Interviewer: How does an antibody grip a mostly helical surface where oily and aromatic side chains lie beside acidic ones? It has to cover the former without stranding the latter away from water. That is the problem posed by a colicin immunity domain-containing protein from Campylobacter.

The target sequence, possibly one domain of the protein, is: MMILLNTINGSSFVIYNNFLTLMKDFANDKIDASTYQTQFFKLLHKNDGFFNNYYDVMQSLFYDVEEYCPIKELRNAGEIDEIALKNSTINTLNQIKP

The starting antibody Fv is: VH: QVQLQQSGAELVRPGASVTLSCKASGYTSDIPFMHWVKQTPVHGLEWIGTIVLGSDGAAYNQKFKGKAILTAGKSSSTAYMELRSLTSEDSAVYYCTGTQGGLTYWGQGTLVTVSA VL: DVVMTQTPLSLPVSLGDQASISCRSSQSVQNFNGVYRLHWYLQKPGQSPNLLIYKLSNRASGVPDRFSGSGSGTDFTLKISRVEAEDLGVYFCSQTLHSPETFGGGTKLEIK

Predicted starting complex, target first:
């Protein structure tokens, strides 16, 4: 599923239709962690069977996405940074074989 | 303050079905998951399954596949569990749980009593 | 399934005693990033379980510092430095790394 990027007066939209494309783009630095987190939650609300088909690994990844905090000074003890979130995403991608 | 409000106690006969509900409130964002847990004196706490709110998708502990059916309401705050073909083995307290920010919240529990 | 084994099953104490509860997992509950997805709950009489400790050693909001969690490998410990009356109830460990998520059998903390 292709990312659709549109620019309107200097603004860009990032729209994702499936988890695999979203995860690969974050792993490859095409999007930042805040965008990844936002789009991850949006895909959960779109009746997408991918998450349920890979529930065991996607559940673990979801908790890491939820626990991501971009601001170190506001990060609680159980929250994680972008490096940890990317490692989790890459590890999940490695467990999901095409 | 996050609260999970469960439906009231059920007294049901063997062979019937019952549907339990769990409504989340007081959190800063939608809870994307709702988990269900069974508690009995004999088996302790057992995870039944998880519903992804905003989809009809659910995942189940294999032990409860076919016994429990998890669904979500159209709002992103309510989950349902149907227990089918009830037997005395299904008498238990059933909890819903949800996680936000790494913290896990529990509903107050729903007692289901299956009486011949 | 990952089996979570708690000892002791019952722990009689006097108020003010230190208490120590063990939880052992049948396999690793540490994820790729080194985080233990191991949690502790207290269920007081007539109540639902409430989170005490998450991810091995992090106290949940409002949990007093007399509660501490620790461990490594597959062996985990919950300690209460000075038991108070409000600490009585059943303590459960749980793991959320492997599906199905599983719970220990519980440890009842009760007055001697």
């Amino acid at each position: 599923m292709m990312i659709l990027l549109n620019t309107i007066n200097g603004s860009s939209f990032v729209i994702y239709n499936n988890f695999l494309t979203l995860m690969k783009d974050f792993a490859n630095d095409k999007i930042d962690a805040s965008t990844y987190q936002t789009q991850f939650f949006k895909l959960l609300h779109k009746n997408d069977g991918f998450f349920n088909n890979y529930y065991d690994v996607m559940q673990s990844l979801f908790y890491d996405v939820e626990e991501y905090c971009p601001i170190k000074e506001l990060r609680n003890a159980g929250e994680i940074d972008e490096i940890a979130l990317k490692n989790s995403t890459i590890n999940t991608l490695n467990q999901i074989k095409p | 303050q996050v609260q999970l409000q469960q439906s009231g106690a059920e007294l049901v006969r063997p062979g019937a079905s019952v549907t339990l509900s769990c409504k989340a409130s007081g959190y800063t964002s939608d809870i994307p998951f709702m988990h269900w847990v069974k508690q009995t004196p004999v088996h302790g706490l057992e995870w039944i399954g998880t519903i992804v709110l905003g989809s009809d998708g659910a995942a189940y502990n294999q032990k409860f596949k076919g016994k429990a059916i998890l669904t979500a309401g159209k709002s992103s705050s309510t989950a349902y569990m149907e227990l089918r073909s009830l037997t005395s083995e299904d008498s238990a307290v059933y909890y819903c749980t949800g996680t936000q920010g790494g913290l896990t919240y529990w509903g107050q529990g729903t007692l289901v009593t299956v009486s011949a | 399934d990952v089996v979570m084994t708690q000892t002791p099953l019952s722990l009689p104490v006097s108020l003010g005693d230190q208490a120590s509860i063990s939880c052992r997992s049948s396999q690793s509950v540490q994820n790729f990033n080194g985080v233990y997805r191991l949690h502790w709950y207290l269920q007081k009489p007539g109540q639902s379980p409430n989170l005490l400790i998450y991810k091995l050693s992090n106290r949940a909001s409002g949990v007093p510092d007399r509660f501490s969690g620790s461990g490594s490998g597959t062996d985990f410990t919950l300690k209460i430095s000075r038991v108070e009356a409000e600490d009585l109830g059943v303590y459960f460990c749980s793991q959320t790394l492997h599906s199905p998520e599983t719970f220990g059998g519980g440890t009842k903390l009760e007055i001697k």

Designer: Every structure and outcome here is a computed prediction, and none has been checked by experiment. H: and L: mark the antibody's heavy and light chains, each numbered sequentially. Residues without a prefix belong to the target. Each variant is built on the best design so far, the baseline, and compared with it.

Interviewer: Framework residue L:Y54 grazes G78. Say what L:Y54S does to the interaction.

Designer: Nothing notable; the predicted interaction holds, and the baseline keeps its tyrosine. Serine makes no lasting contact, and heavy-chain contacts with Y63 and N47 drop away. The ring seems to contribute little in this setting.

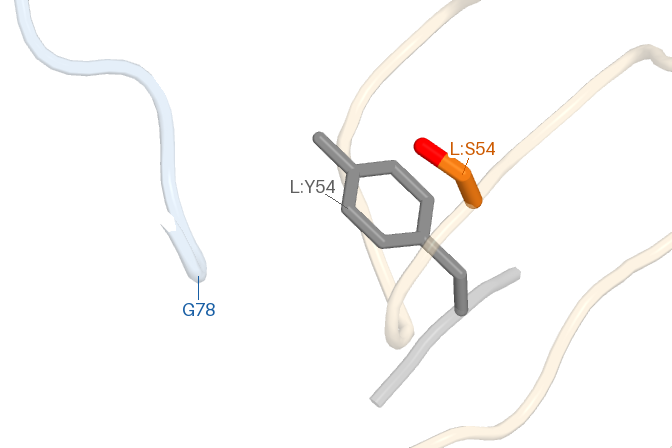
L:Y54S is shown near target G78, with the old side chain in gray, the new one in orange and the target in blue. Dashes in these pictures mark polar contacts in a single prediction; the text goes by what most predictions agree on, which may be fewer bonds.

Interviewer: In CDR-H1, H:P32 rests on L44 and F62. In CDR-L3, L:S99 hydrogen-bonds to D56. Which direction does binding move with H:P32A/L:S99A?

Designer: Upward, in the prediction, so both mutations enter the baseline. H:A32 has no persistent contact, while L:A99 lies against Y55 and D56. H:I31 gains contacts with F41 and H45, and the L:L97 backbone bonds to Q59, though H:S55 leaves N47. Removing proline may let the loop resettle, and a methyl group may suit the Y55 ring, but neither mutation can be credited alone.

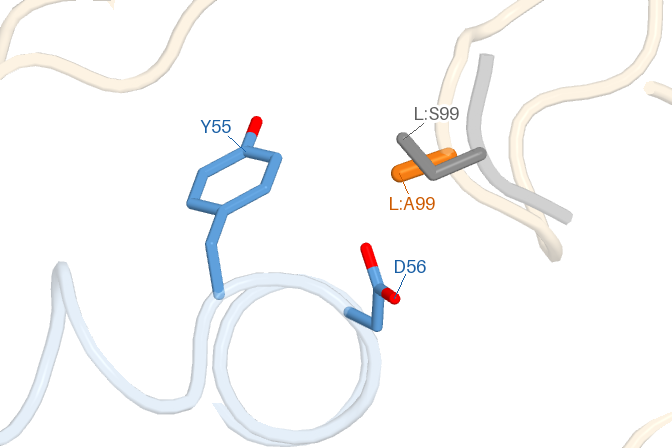
L:S99A is shown with target Y55 and D56.

Interviewer: H:V52 in CDR-H2 touches L44, and L:L97 in CDR-L3 has that backbone bond to Q59. Is the antibody a worse binder after H:V52T/L:L97K?

Designer: Yes, it is predicted to bind worse, and the pair is dropped. Threonine still touches L44, but lysine only skims Q59 and S60, and H:I31 loses F41 and H45. Either a hydroxyl beside the oily L44 or the lost backbone bond could be responsible.

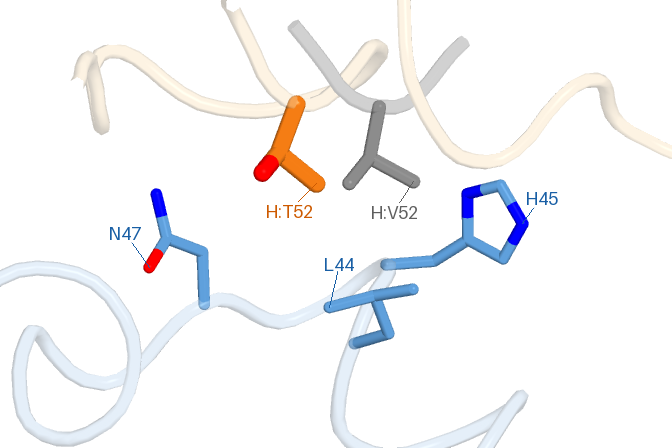
H:V52T is shown with target L44, H45 and N47.

Interviewer: L:R37 in CDR-L1 lies against Y63 and forms salt bridges with D64 and E67, while L:Y54 brushes A77. What does L:R37S/L:Y54S do to the interaction?

Designer: It loosens the predicted interaction greatly, so the baseline stands. No reliable binding arrangement emerges from which to read new contacts. Since L:Y54S alone is tolerated in the starting design, I suspect the loss of arginine's charge pairing.

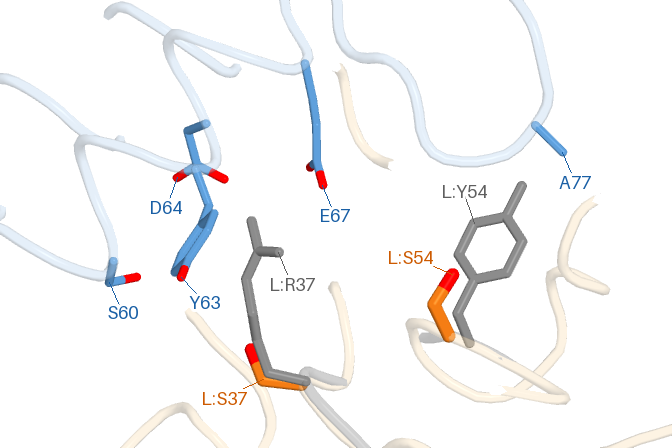
L:R37S/L:Y54S is shown with target Y63, D64, E67 and A77.

Interviewer: H:A32 has no stable contact with the target. Which way does binding move with H:A32L?

Designer: Predicted binding moves upward, and leucine joins the baseline. It has no stable target contact either, so the contacts don't explain the gain. It might help support the shape of CDR-H1.

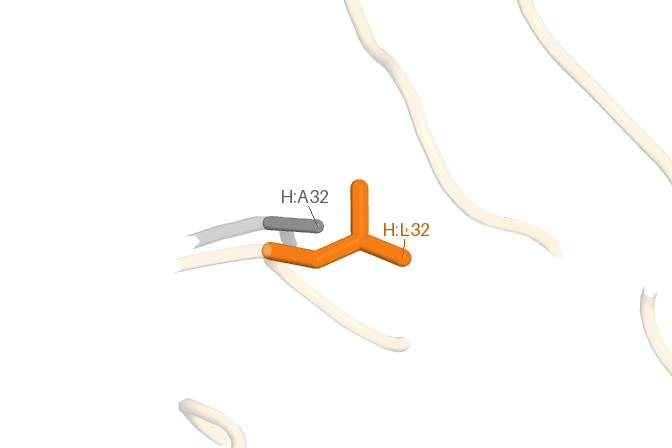
H:A32L is shown with no target residue near enough to draw.

Interviewer: L:R37 still bridges D64 and E67. Is the antibody a worse binder after L:R37F?

Designer: Yes, it is predicted to bind far worse, and arginine stays. The antibody cannot be placed on the target with confidence. Phenylalanine offers bulk but no charge, which probably leaves those carboxylates without a partner.

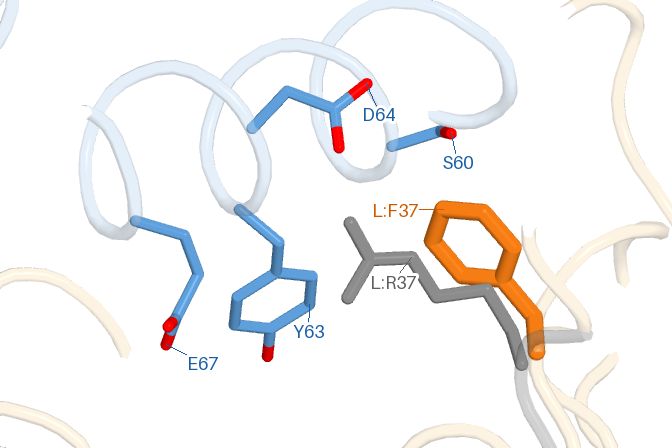
L:R37F is shown with target S60, Y63, D64 and E67.

Interviewer: L:N58 in CDR-L2 lightly touches the target loop at A77 and G78. Say what L:N58R does to the interaction.

Designer: It loosens the modelled interaction sharply and is discarded. Arginine merely brushes A77, a change too small to explain the loss. It finds no salt bridge there, however acidic the target is elsewhere.

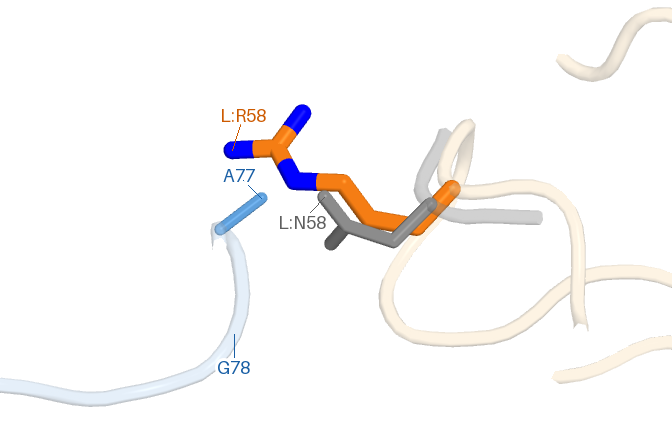
L:N58R is shown with target A77 and G78.

Interviewer: H:Q100 in CDR-H3 just reaches E66. Where does binding go with H:Q100M?

Designer: Nowhere; predicted binding stays flat, and glutamine remains. Methionine settles against E66, L:T96 meets Y63, and L:E101 gains a hydrogen bond to Y55. Extra contacts need not bring a net gain, perhaps because covering polar groups also costs them water.

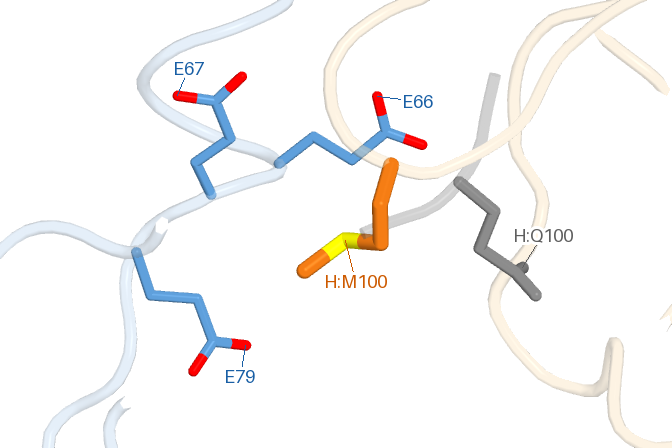
H:Q100M is shown with target E66, E67 and E79.

Interviewer: L:N33 in CDR-L1 hydrogen-bonds to N87, S88 and the backbone of A84. Does L:N33S make a worse binder than the baseline?

Designer: Yes, a far worse one by prediction, so asparagine is kept. Serine only grazes A84, and the hydrogen bonds are gone. Asparagine's amide can donate and accept bonds in several directions, a network the shorter serine probably cannot span.

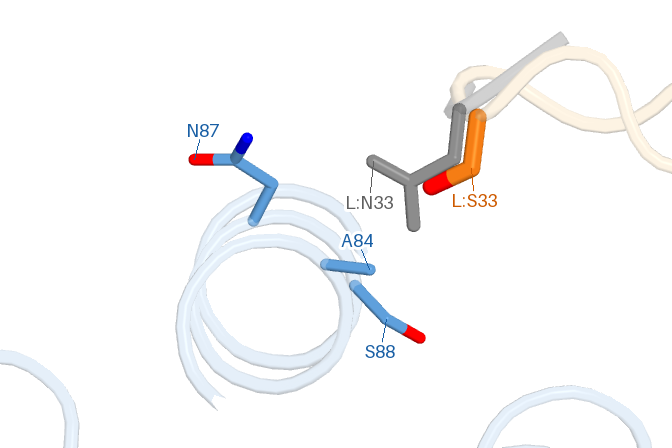
L:N33S is shown with target A84, N87 and S88.

Interviewer: L:A99 sits against Y55 and D56. What does L:A99R do to the interaction?

Designer: It loosens the computed interaction greatly, and alanine stays. Arginine keeps those contacts and adds a salt bridge to D56 and a hydrogen bond to Q59. However, L:L97 loses its bond to Q59, and H:V52 leaves L44. My inference is that fitting a long side chain here costs more than the charge pair returns.

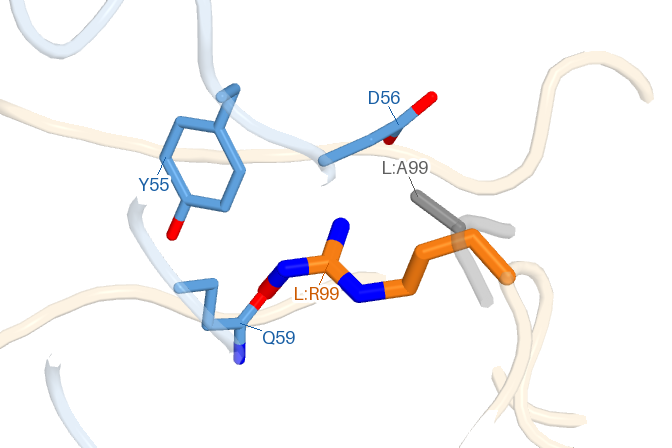
L:A99R is shown with target Y55, D56 and Q59.

Interviewer: L:T96 in CDR-L3 makes glancing contact with Q59 and Y63. Which direction does binding move with L:T96F?

Designer: Downward, in the model, so the baseline is unchanged. The ring engages those residues no more closely, and L:E101 trades a hydrogen bond to Y63 for one to Y55. The added bulk may disturb its neighbours without finding a surface of its own.

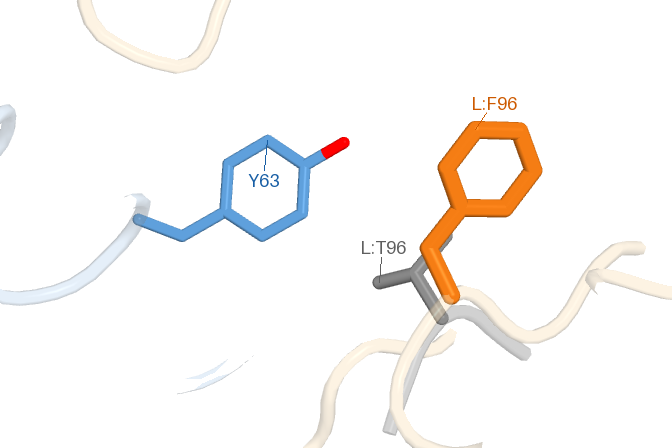
L:T96F is shown with target Y63.

Interviewer: H:S55 in CDR-H2 rests against N47. Is the antibody a worse binder after H:S55I?

Designer: Yes, it is expected to bind far worse, and serine remains. Isoleucine touches L44, H45 and N47, but H:I31 loses L44 and L:L97 loses its bond to Q59. A larger residue here may compete with CDR-H1 for the same patch.

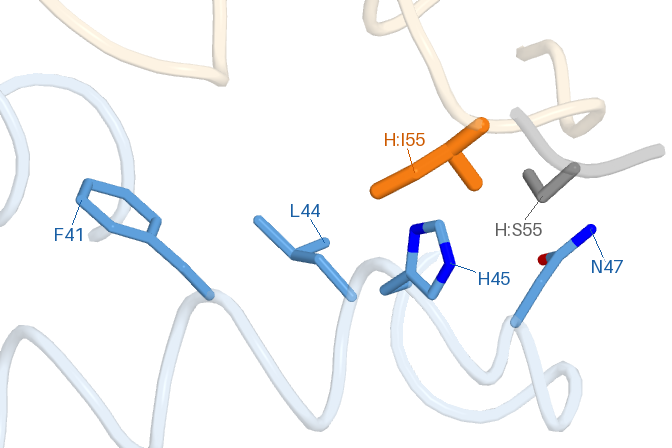
H:S55I is shown with target F41, L44, H45 and N47.

Interviewer: H:Q100 skims E66, and L:H98 in CDR-L3 skims Q59. Say what H:Q100N/L:H98N does to the interaction.

Designer: It loosens the predicted interaction severely, and neither mutation is kept. Both asparagines retain the same faint contacts. L:Y54 gains a bond to the A77 backbone, while H:V52 loses L44. These shifts neither explain the drop nor identify which mutation causes it.

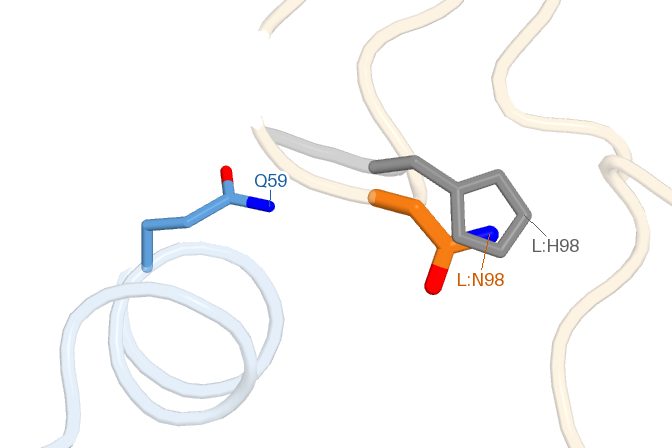
L:H98N is shown with target Q59.

Interviewer: In the current baseline, L:Y54 lies against G78. Which way does binding move with L:Y54E?

Designer: Steeply downward, by prediction, so tyrosine stays. Glutamate puts a negative charge close to E67. Given that serine is tolerated here in the starting design, repulsion is a likelier cause than loss of the ring.

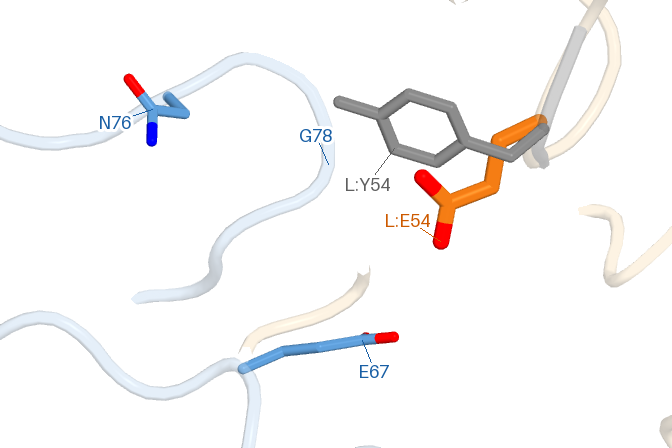
L:Y54E is shown with target E67, N76 and G78.

Interviewer: L:H98 has only its light touch on Q59. Is the antibody a worse binder after L:H98Y?

Designer: No, it is predicted to bind better, and this becomes the baseline. Tyrosine also just grazes Q59. L:E101 gains a hydrogen bond to Q59 as L:L97 loses its own, and H:V52 leaves L44. The benefit may come indirectly through the shape of CDR-L3, but the contacts don't settle it.

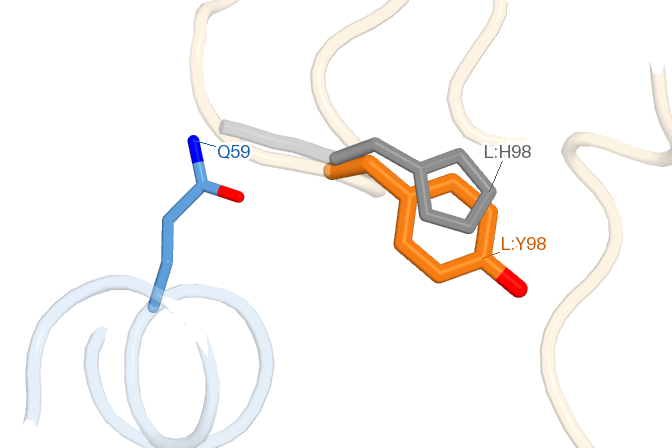
L:H98Y is shown with target Q59.

Interviewer: L:F32 in CDR-L1 lies across N87 and N91. What does L:F32M do to the interaction?

Designer: It loosens the modelled interaction greatly, and phenylalanine is retained. Methionine touches the same asparagines. Some contacts return elsewhere, including H:V52 with L44, but H:S29 loses E66 and H:D30 loses F41 and H45. A flat, rigid ring may position the antibody better than a flexible chain does.

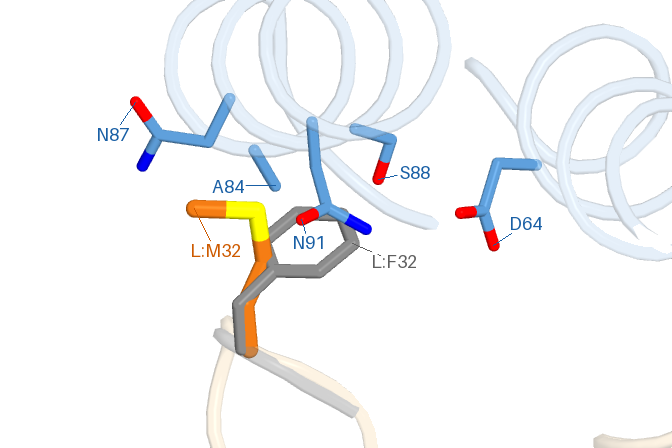
L:F32M is shown with target A84, N87, S88 and N91.

Interviewer: L:R37 contacts Y63 and pairs with D64 and E67. Which direction does binding move with L:R37K?

Designer: Far downward, in the prediction, so arginine stays. Again there is no trustworthy bound arrangement. Lysine keeps the charge, which suggests that charge is insufficient. Arginine's broad, flat guanidinium group can probably reach both acids in a way that lysine, serine and phenylalanine cannot.

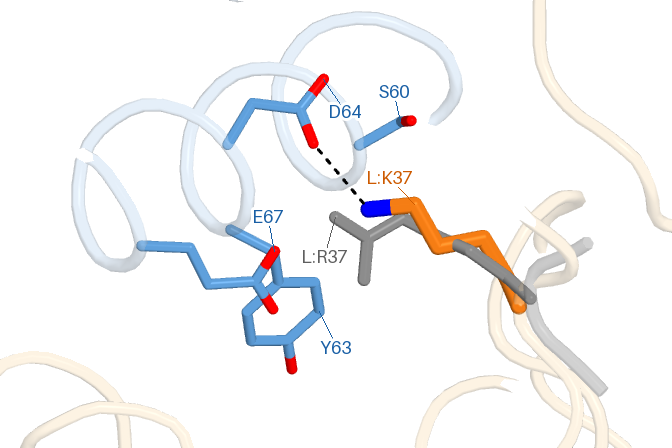
L:R37K is shown with target S60, Y63, D64 and E67.

Interviewer: H:S55 now brushes L44 and H45, and L:N58 rests on A77. Does H:S55R/L:N58D make a worse binder?

Designer: Yes, predicted binding is far worse, and the pair is rejected. Arginine lies against H45 and bonds to N52 and the L44 backbone, while aspartate only skims A77 and G78. CDR-H1 loses contacts with F41 and E66. Bulk at H:55 may again disturb that loop, but the aspartate could also contribute.

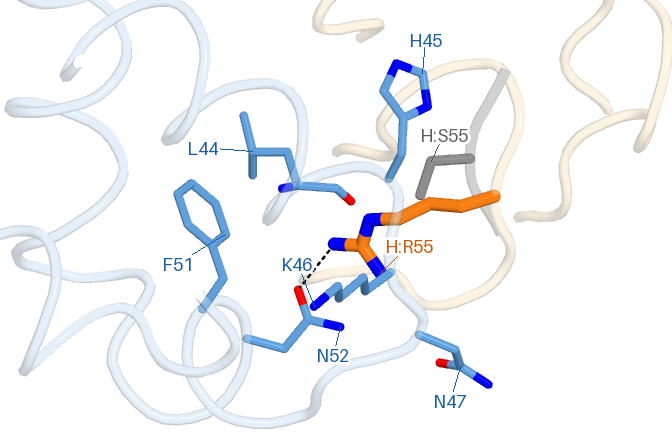
H:S55R is shown with target L44, H45, N47 and N52.

Interviewer: Which design is best overall?

Designer: The one carrying H:P32L/L:H98Y/L:S99A. It is predicted to bind far better than the start, and its interface is modelled with confidence.

Its sequence is: VH: QVQLQQSGAELVRPGASVTLSCKASGYTSDILFMHWVKQTPVHGLEWIGTIVLGSDGAAYNQKFKGKAILTAGKSSSTAYMELRSLTSEDSAVYYCTGTQGGLTYWGQGTLVTVSA VL: DVVMTQTPLSLPVSLGDQASISCRSSQSVQNFNGVYRLHWYLQKPGQSPNLLIYKLSNRASGVPDRFSGSGSGTDFTLKISRVEAEDLGVYFCSQTLYAPETFGGGTKLEIK

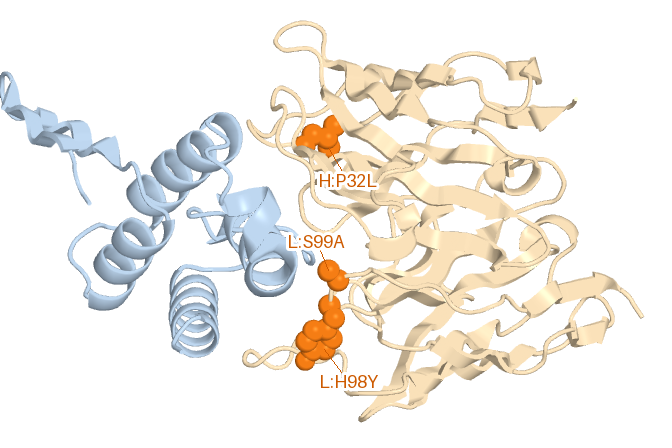
The whole final complex is shown with the target in pale blue, the binder in pale orange and the side chains that differ from the start as orange spheres.

Interviewer: What does this target want from a binder?

Designer: The predictions favor specific chemistry in CDR-L1: arginine at L:37 for D64 and E67, asparagine at L:33 for A84, N87 and S88, and a phenyl ring at L:32 over N87 and N91. L:K55 adds another salt bridge to E67.

The heavy chain covers the nonpolar face, with H:I31 on F41 and L44, H:F33 on F62 and Y63, H:V52 on F51, and H:W47 on Y55. H:T50 and H:H35 hydrogen-bond to Y55 and Y63, respectively. Those roles, like that of L:K55, rest on modelled contacts, since no variant isolates them.

Around these residues, the predictions favor small side chains at L:99 and H:55, along with leucine at H:32 and tyrosine at L:98, although those two hardly meet the target. They disfavor an acid at L:54 near E67, arginine at L:58, phenylalanine at L:96, and even the conservative swap to lysine at L:37. They also argue against enlarging L:99 or H:55 for extra contacts, since existing ones are lost elsewhere.